Mutational analysis of a minibinder against a Rhizobiaceae CBS domain-containing protein

The starting design was a 65-residue, two-helix minibinder that lay with its first helix along a largely helical face of the target, a CBS domain-containing protein from Rhizobiaceae. All structures and binding effects were computed with a model rather than measured.

Target sequence: MQIAEIMTRNVHLARPENTLHEAAVMMADHDIGFLPVADESGLVGTITDRDIVVRAIAPGRDGETLVGDTMSTSVTYCFSDEQVEDVVRHMGALQVRRLAVLDRHNRLAGVVSLADAARAAPDAAGSGLKEIVEPTEGATYRPLP

Starting design: MKLTRKQEFYRAIRKNFRRALKEMAEELEELIKSGADPEKIKAKAREIKELQRYFQAFLEEEARQ

The predicted pose of the binder on its target:
Amino acid sequence: MQIAEIMTRNVHLARPENTLHEAAVMMADHDIGFLPVADESGLVGTITDRDIVVRAIAPGRDGETLVGDTMSTSVTYCFSDEQVEDVVRHMGALQVRRLAVLDRHNRLAGVVSLADAARAAPDAAGSGLKEIVEPTEGATYRPLP
Amino acid sequence: MKLTRKQEFYRAIRKNFRRALKEMAEELEELIKSGADPEKIKAKAREIKELQRYFQAFLEEEARQ
Repeated sequence: MQIAEIMTRNVHLARPENTLHEAAVMMADHDIGFLPVADESGLVGTITDRDIVVRAIAPGRDGETLVGDTMSTSVTYCFSDEQVEDVVRHMGALQVRRLAVLDRHNRLAGVVSLADAARAAPDAAGSGLKEIVEPTEGATYRPLP
Repeated sequence: MKLTRKQEFYRAIRKNFRRALKEMAEELEELIKSGADPEKIKAKAREIKELQRYFQAFLEEEARQ
């Protein structure tokens, strides 16, 4: 089973020059907590509802703070033609519950979550969930190329 | 009626806090169920408690607007 079969294709994006106000409203309006961040060069980061509240709001920054100043720049992703079991294992190693999905031309194709995998491949999702909460010894990854 | 830009912001951030706290609580529950290292469980619980304090402060600030 490939990631393309389970991923969310209606991707909502932020840009580095968007404000946190704009990003938070987009998350709230679409009931999502994860936005890939892209510019003219492609995918440049990711931002979550947790990033906004922990990194910016809690320390006292306001909503005019930029996405680019708050986002994670260790860009994590998978390819749409990868197997669900492999990607779930990869999420565990990366300690993430969501990944941006690219096609083989490095274009943003979707977003996948551990919940998507749980609906489609329950056994594979169970293994990935265990790795997220109990990382295996020596399981620190760099993002895939 | 329409929300003001400030009201829109506070509503959106309130939802962001709630989603973040809910997800962290689920992560803590998963750590406990899996028998994770007690120090990891304690660290997660501390993170949640700290974020709850910030959320309460945010709600108090919103009430003053």

In the first helix, binder Phe9, Ala12, Ile13 and Phe17 covered a patch formed by target His21, Ala24, Val25, Val53 and Ile57. Further along, binder Arg19 paired with target Asp31 and Asp49, and binder Glu23 and Glu27 with target Arg50. From the second helix, Leu51, Tyr54 and Phe58 rested on the target stretch from Val53 to Ala58. This design served as the first lead.

When Ala12Arg, Lys15Glu and Leu51Met were introduced in trial 1, the predicted complex was far weaker. Binder Ala12 had sat against target Ala24 and Val25, Lys15 had hydrogen-bonded to the backbone of target Ala28, and Leu51 had touched target Val53 and Val54. The variant could not be placed reliably. Crowding by arginine, or repulsion between glutamate and nearby target carboxylates, may have contributed.

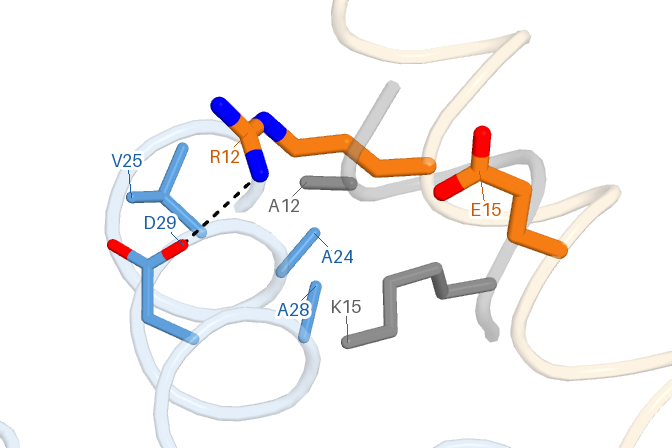
Ala12Arg and Lys15Glu near target Ala24, Val25, Ala28 and Asp29, with old side chains in gray, new ones in orange and target residues in blue. Here and below, any dashes link polar atoms that lie close in one sampled model; a bond that most other predictions lack is treated as absent in the text.

In trial 2, the complex formed with the binder bearing Phe9His was predicted to be much looser than with the current lead. Histidine still lay against target His21 and added a hydrogen bond to it, but lost phenylalanine's contact with target Gly63. The new bond apparently did not compensate for giving up a larger, nonpolar ring.

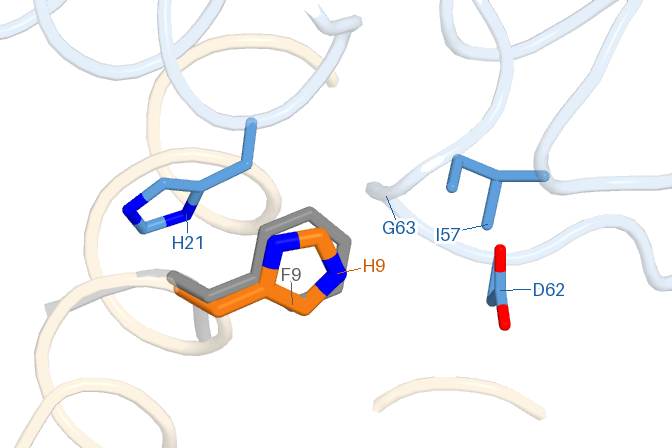
Phe9His near target His21, Ile57 and Gly63.

Computationally, the binder carrying Phe9His, Asn16Gln and Glu23Asp in trial 3 bound very unfavorably compared with the current lead. Binder Asn16 had touched target Ala24 and Asp49, and Glu23 had paired with target Arg50 and Arg98. No dependable binding mode emerged. Since Phe9His was already costly alone, the result said little about the other mutations.

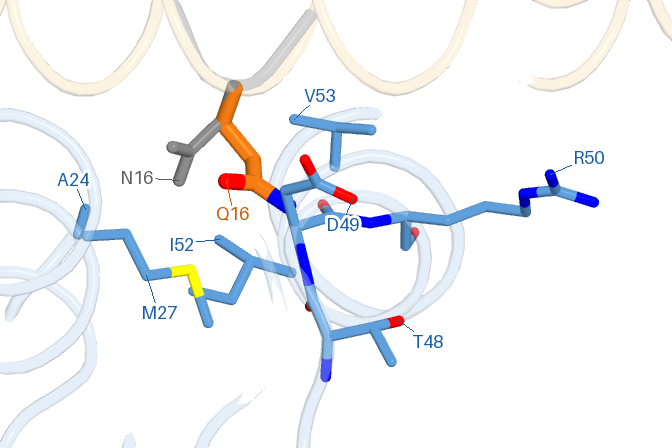
Asn16Gln, laid onto the earlier design's pose, near target Ala24, Met27 and Asp49.

With Phe9Asn, Ala20Asn and Lys44Glu in trial 4, the complex was expected to form far less readily. Its geometry was uncertain. Polar amides replaced the ring on target His21 and the methyl group on target Arg50, plausibly sacrificing nonpolar packing. Any benefit from reversing the charge of binder Lys44, which lay near that arginine, was not apparent.

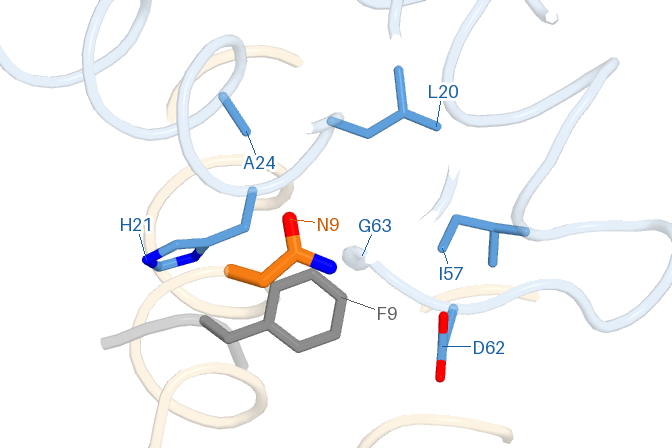
Phe9Asn near target Leu20, His21, Ile57 and Gly63.

With Asn16Leu present in trial 5, the binder's predicted hold on the target tightened. Leucine retained the contacts with target Ala24 and Asp49 and also reached target Met27 and Ile52. This largely nonpolar site probably suited a branched hydrocarbon better than an amide, which must shed water to be buried. The variant became the current lead.

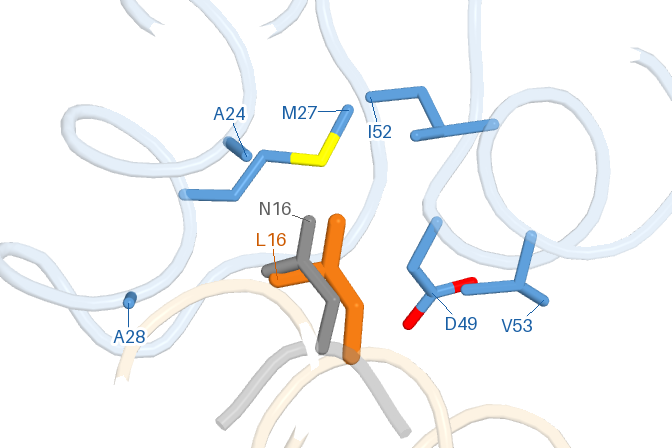
Asn16Leu near target Ala24, Met27, Asp49 and Ile52.

When Lys15Ala, Leu16Gly and Phe17Ile were introduced in trial 6, the modelled complex was much weaker. Binder position 15 lost its hydrogen bond to target Ala28 and the salt bridge it made to target Asp31 in the lead. Glycine only grazed the site leucine had filled, and isoleucine kept target Val53 but not Ile57. The loss was consistent with thinner packing, and glycine may also have destabilized the helix.

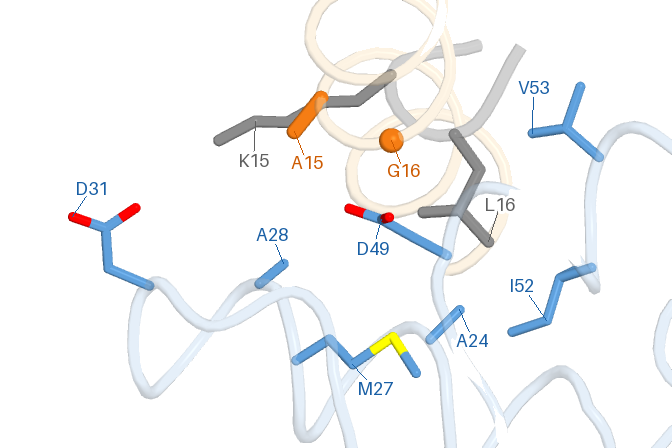
Leu16Gly and Lys15Ala near target Ala24, Met27, Ala28 and Asp31.

In trial 7, the complex with the binder bearing Glu8Tyr, Phe9Ile and Leu51Trp was predicted to be far looser than with the current lead. The mutations removed the carboxylate and the ring that had engaged target His21, and added bulk over target Val53. Without a credible model of the complex, their effects could not be separated.

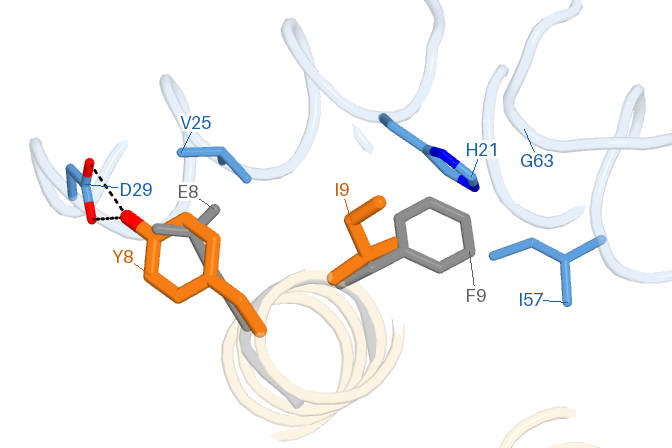
Phe9Ile and Glu8Tyr near target His21, Val25 and Gly63.

Computationally, the binder carrying Glu39Ala in trial 8 bound comparably to the current lead, which was retained. Neither side chain at this second-helix position made a persistent contact with the target. Binder Leu51 slipped off target Val53 at no evident cost.

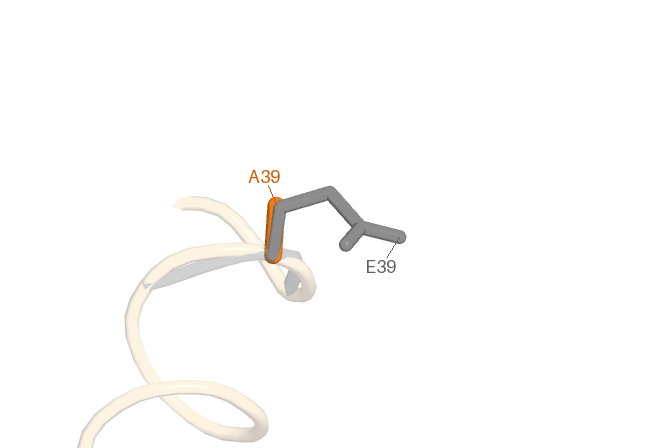
Glu39Ala, with the old binder laid onto the new pose and no target residue close enough to be drawn.

With Glu8Gln in trial 9, the complex was expected to form about as readily, and the lead stood. Glutamate had hydrogen-bonded to target His21 and touched target Val25, whereas glutamine only brushed them. Binder Arg5 also lost its hydrogen bond to that histidine. These peripheral bonds therefore seemed to contribute little.

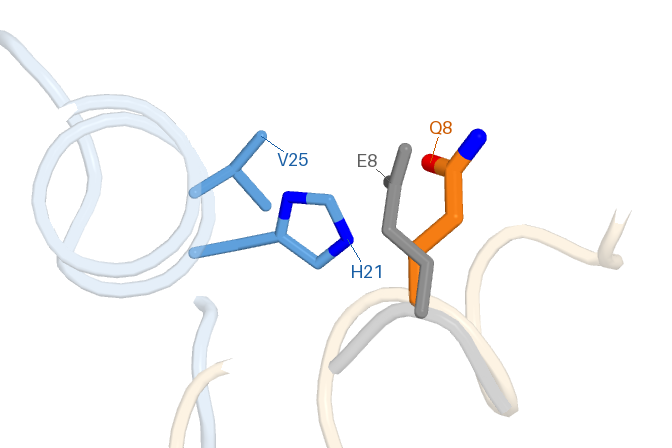
Glu8Gln near target His21 and Val25.

With Ala12Leu, Arg19Gln and Phe58Tyr present in trial 10, the predicted hold loosened greatly. Leucine stayed on target Ala24 and Val25, and tyrosine on target Ile57. Binder Arg19, however, had formed salt bridges with target Asp31 and Asp49, bonded to the Asp31 backbone and lain against target Ile32, while glutamine offered only a hydrogen bond to Asp49. Losing the positive charge at this acidic site was a plausible cause, although Leu12 may also have displaced binder Glu8, which lost its contacts.

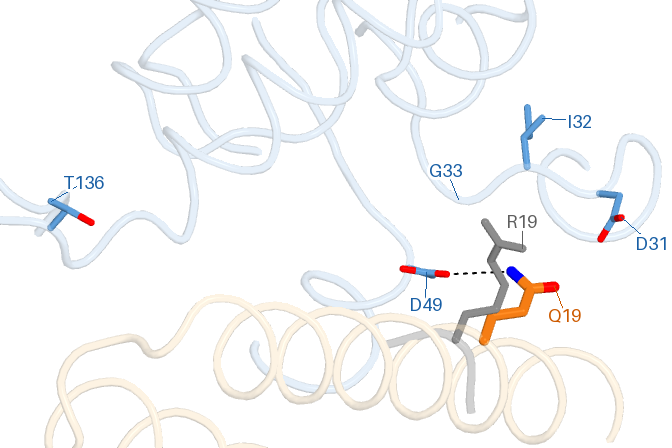
Arg19Gln near target Asp31, Ile32 and Asp49.

When Ala20Gly was introduced in trial 11, the computed complex was far weaker. Alanine had rested on target Arg50, whereas glycine scarcely reached it or target Asp49. Removing the methyl group probably left a gap and made the helix more flexible at the center of the interface.

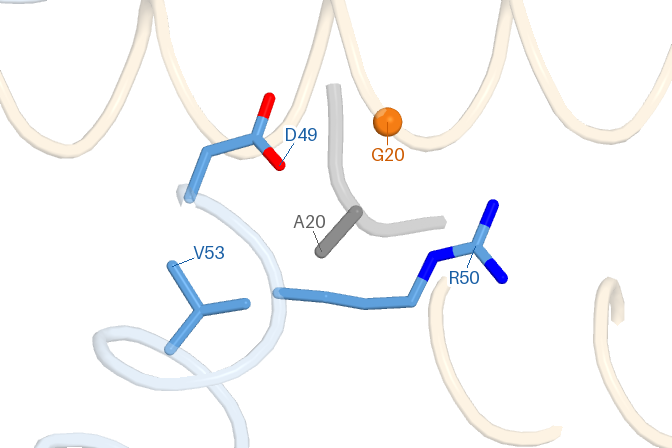
Ala20Gly near target Asp49, Arg50 and Val53.

In trial 12, the complex with the binder bearing Phe9Trp, Ala20Ile and Leu51Phe was predicted to be tighter than with the current lead. Tryptophan kept target His21 and Gly63 and extended to target Leu20, Ala24 and Ile57. Isoleucine touched target Asp49 as well as Arg50, and phenylalanine spread from target Val53 onto Arg50 and Val54. Broader nonpolar packing apparently outweighed the lost contacts of binder Lys15 with target Asp31 and binder Leu16 with target Ile52, though no single mutation could be credited. All three were carried forward in the new lead.

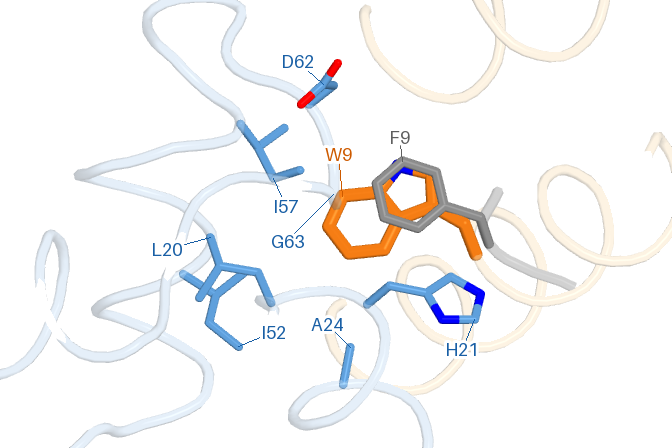
Phe9Trp near target Leu20, His21, Ala24, Ile57 and Gly63.

Computationally, the binder carrying Tyr54Trp in trial 13 bound comparably to the current lead and did not replace it. Tryptophan kept the contacts with target Val53 and Ala58 and added target Val54. Either ring seemed sufficient at this edge of the interface.

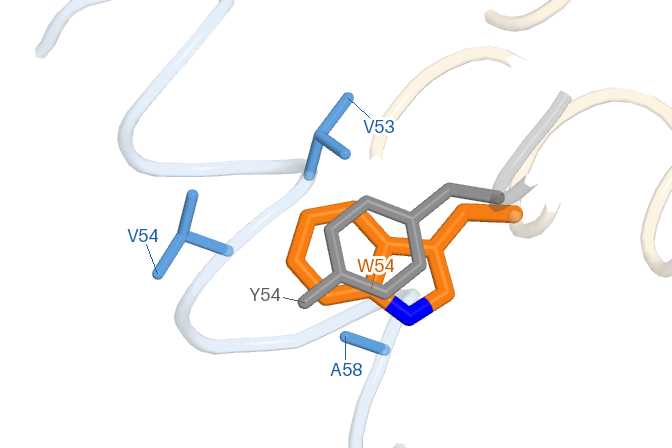
Tyr54Trp near target Val53, Val54 and Ala58.

With Arg5Lys, Glu30Ala and Phe51Trp in trial 14, the complex was expected to form less readily. Lysine preserved the salt bridge to target Glu64 but not the backbone hydrogen bond with target His21, and alanine largely withdrew from target Leu129. Tryptophan touched the same residues as phenylalanine, yet binder Met24 and Glu27 lost target Arg50, and binder Phe17 lost target Ile57. The larger ring may have disturbed its neighbors, but it was not tested alone.

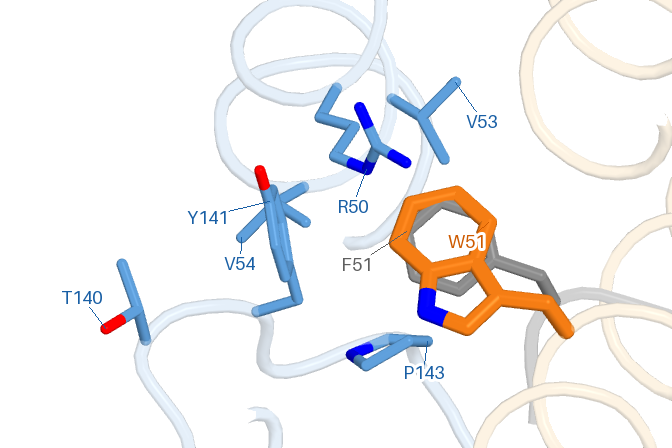
Phe51Trp near target Arg50, Val53 and Val54.

With Lys15Thr, Phe17Asn and Glu30His present in trial 15, the predicted hold loosened. Threonine still touched target Ala28 but lacked the hydrogen bond to its backbone, and histidine remained on target Leu129. Asparagine made no lasting contact where phenylalanine had covered target Val53 and Ile57. Uncovering that hydrophobic surface was a reasonable, though unproven, explanation.

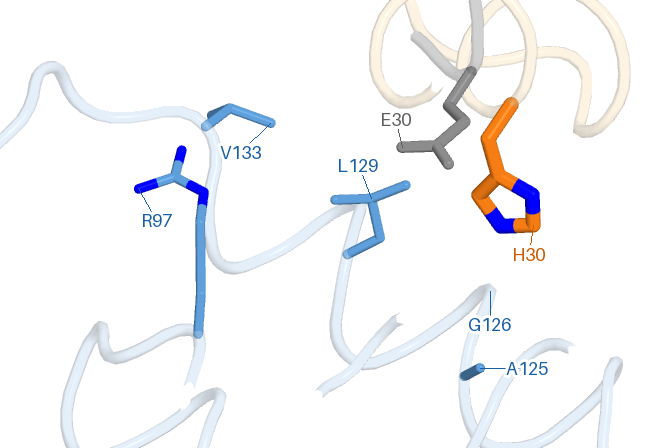
Glu30His near target Arg97, Leu129 and Val133.

When Glu39Ala, Lys40Arg and Tyr54Trp were introduced in trial 16, the modelled complex was essentially no different in strength, and the lead was kept. The first and last mutations behaved as they had individually. Binder Lys40 had paired with target Glu134, whereas arginine merely grazed target Ile132, suggesting that this outlying salt bridge was dispensable.

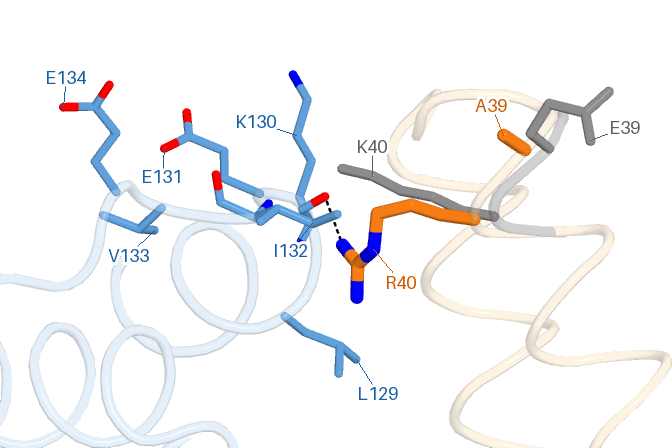
Lys40Arg and Glu39Ala, shown with target Leu129 through Glu134.

In trial 17, the complex with the binder bearing Ile20Tyr was predicted to be much looser than with the current lead. Tyrosine stayed against target Asp49 and Arg50 and hydrogen-bonded to the latter. However, binder Glu23 and Glu27 lost their salt bridges to that arginine, and binder Met24 lost its packing there. The ring appeared too large for the site, trading an established network for a new hydrogen bond.

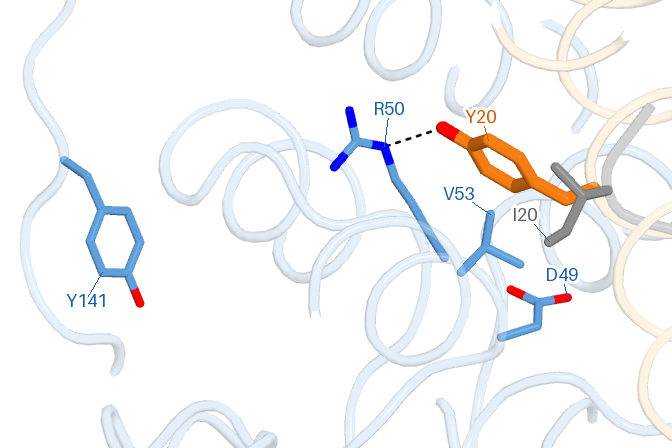
Ile20Tyr near target Asp49, Arg50, Val53 and Tyr141.

The best design overall was that of trial 12, carrying Phe9Trp, Asn16Leu, Ala20Ile and Leu51Phe. It was predicted to bind far better than the starting design, and its interface was modelled with confidence.

Final design: MKLTRKQEWYRAIRKLFRRILKEMAEELEELIKSGADPEKIKAKAREIKEFQRYFQAFLEEEARQ

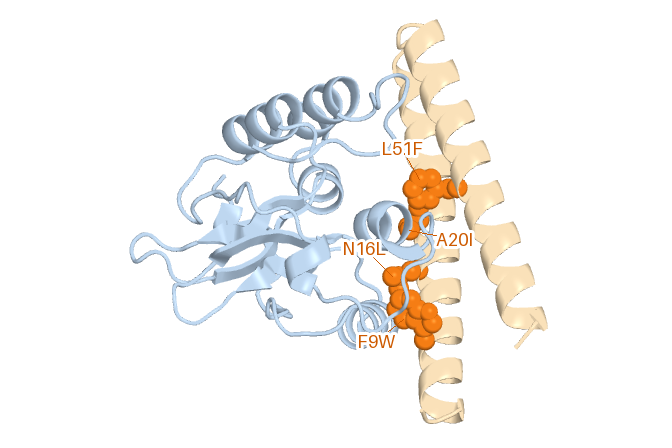
The whole final complex, with the target in pale blue, the binder in pale orange and side chains that differ from the start as orange spheres.

Against this target, the predictions favored well-fitted nonpolar side chains along the binder's first helix. These were a large hydrophobic aromatic at position 9, between target His21 and Ile57, leucine at 16 against target Ala24 and Met27, and a compact aliphatic residue at 20 against target Arg50. Mutations tested only in combination also pointed to phenylalanine at 17 and 51 over target Val53, and to keeping alanine at 12. Around this core, the favored designs retained Lys15 at the target Ala28 backbone, Arg19 facing target Asp31 and Asp49, and Glu23 and Glu27 facing target Arg50. Binder positions 8, 39, 40 and 54 tolerated the substitutions glutamine, alanine, arginine and tryptophan, respectively, without predicted gain. The predictions argued against histidine at 9, glycine or tyrosine at 20 and, less directly, against shrinking 16 or 17. More generally, they disfavored gaining a hydrogen bond at the expense of close packing or the salt bridges around target Arg50.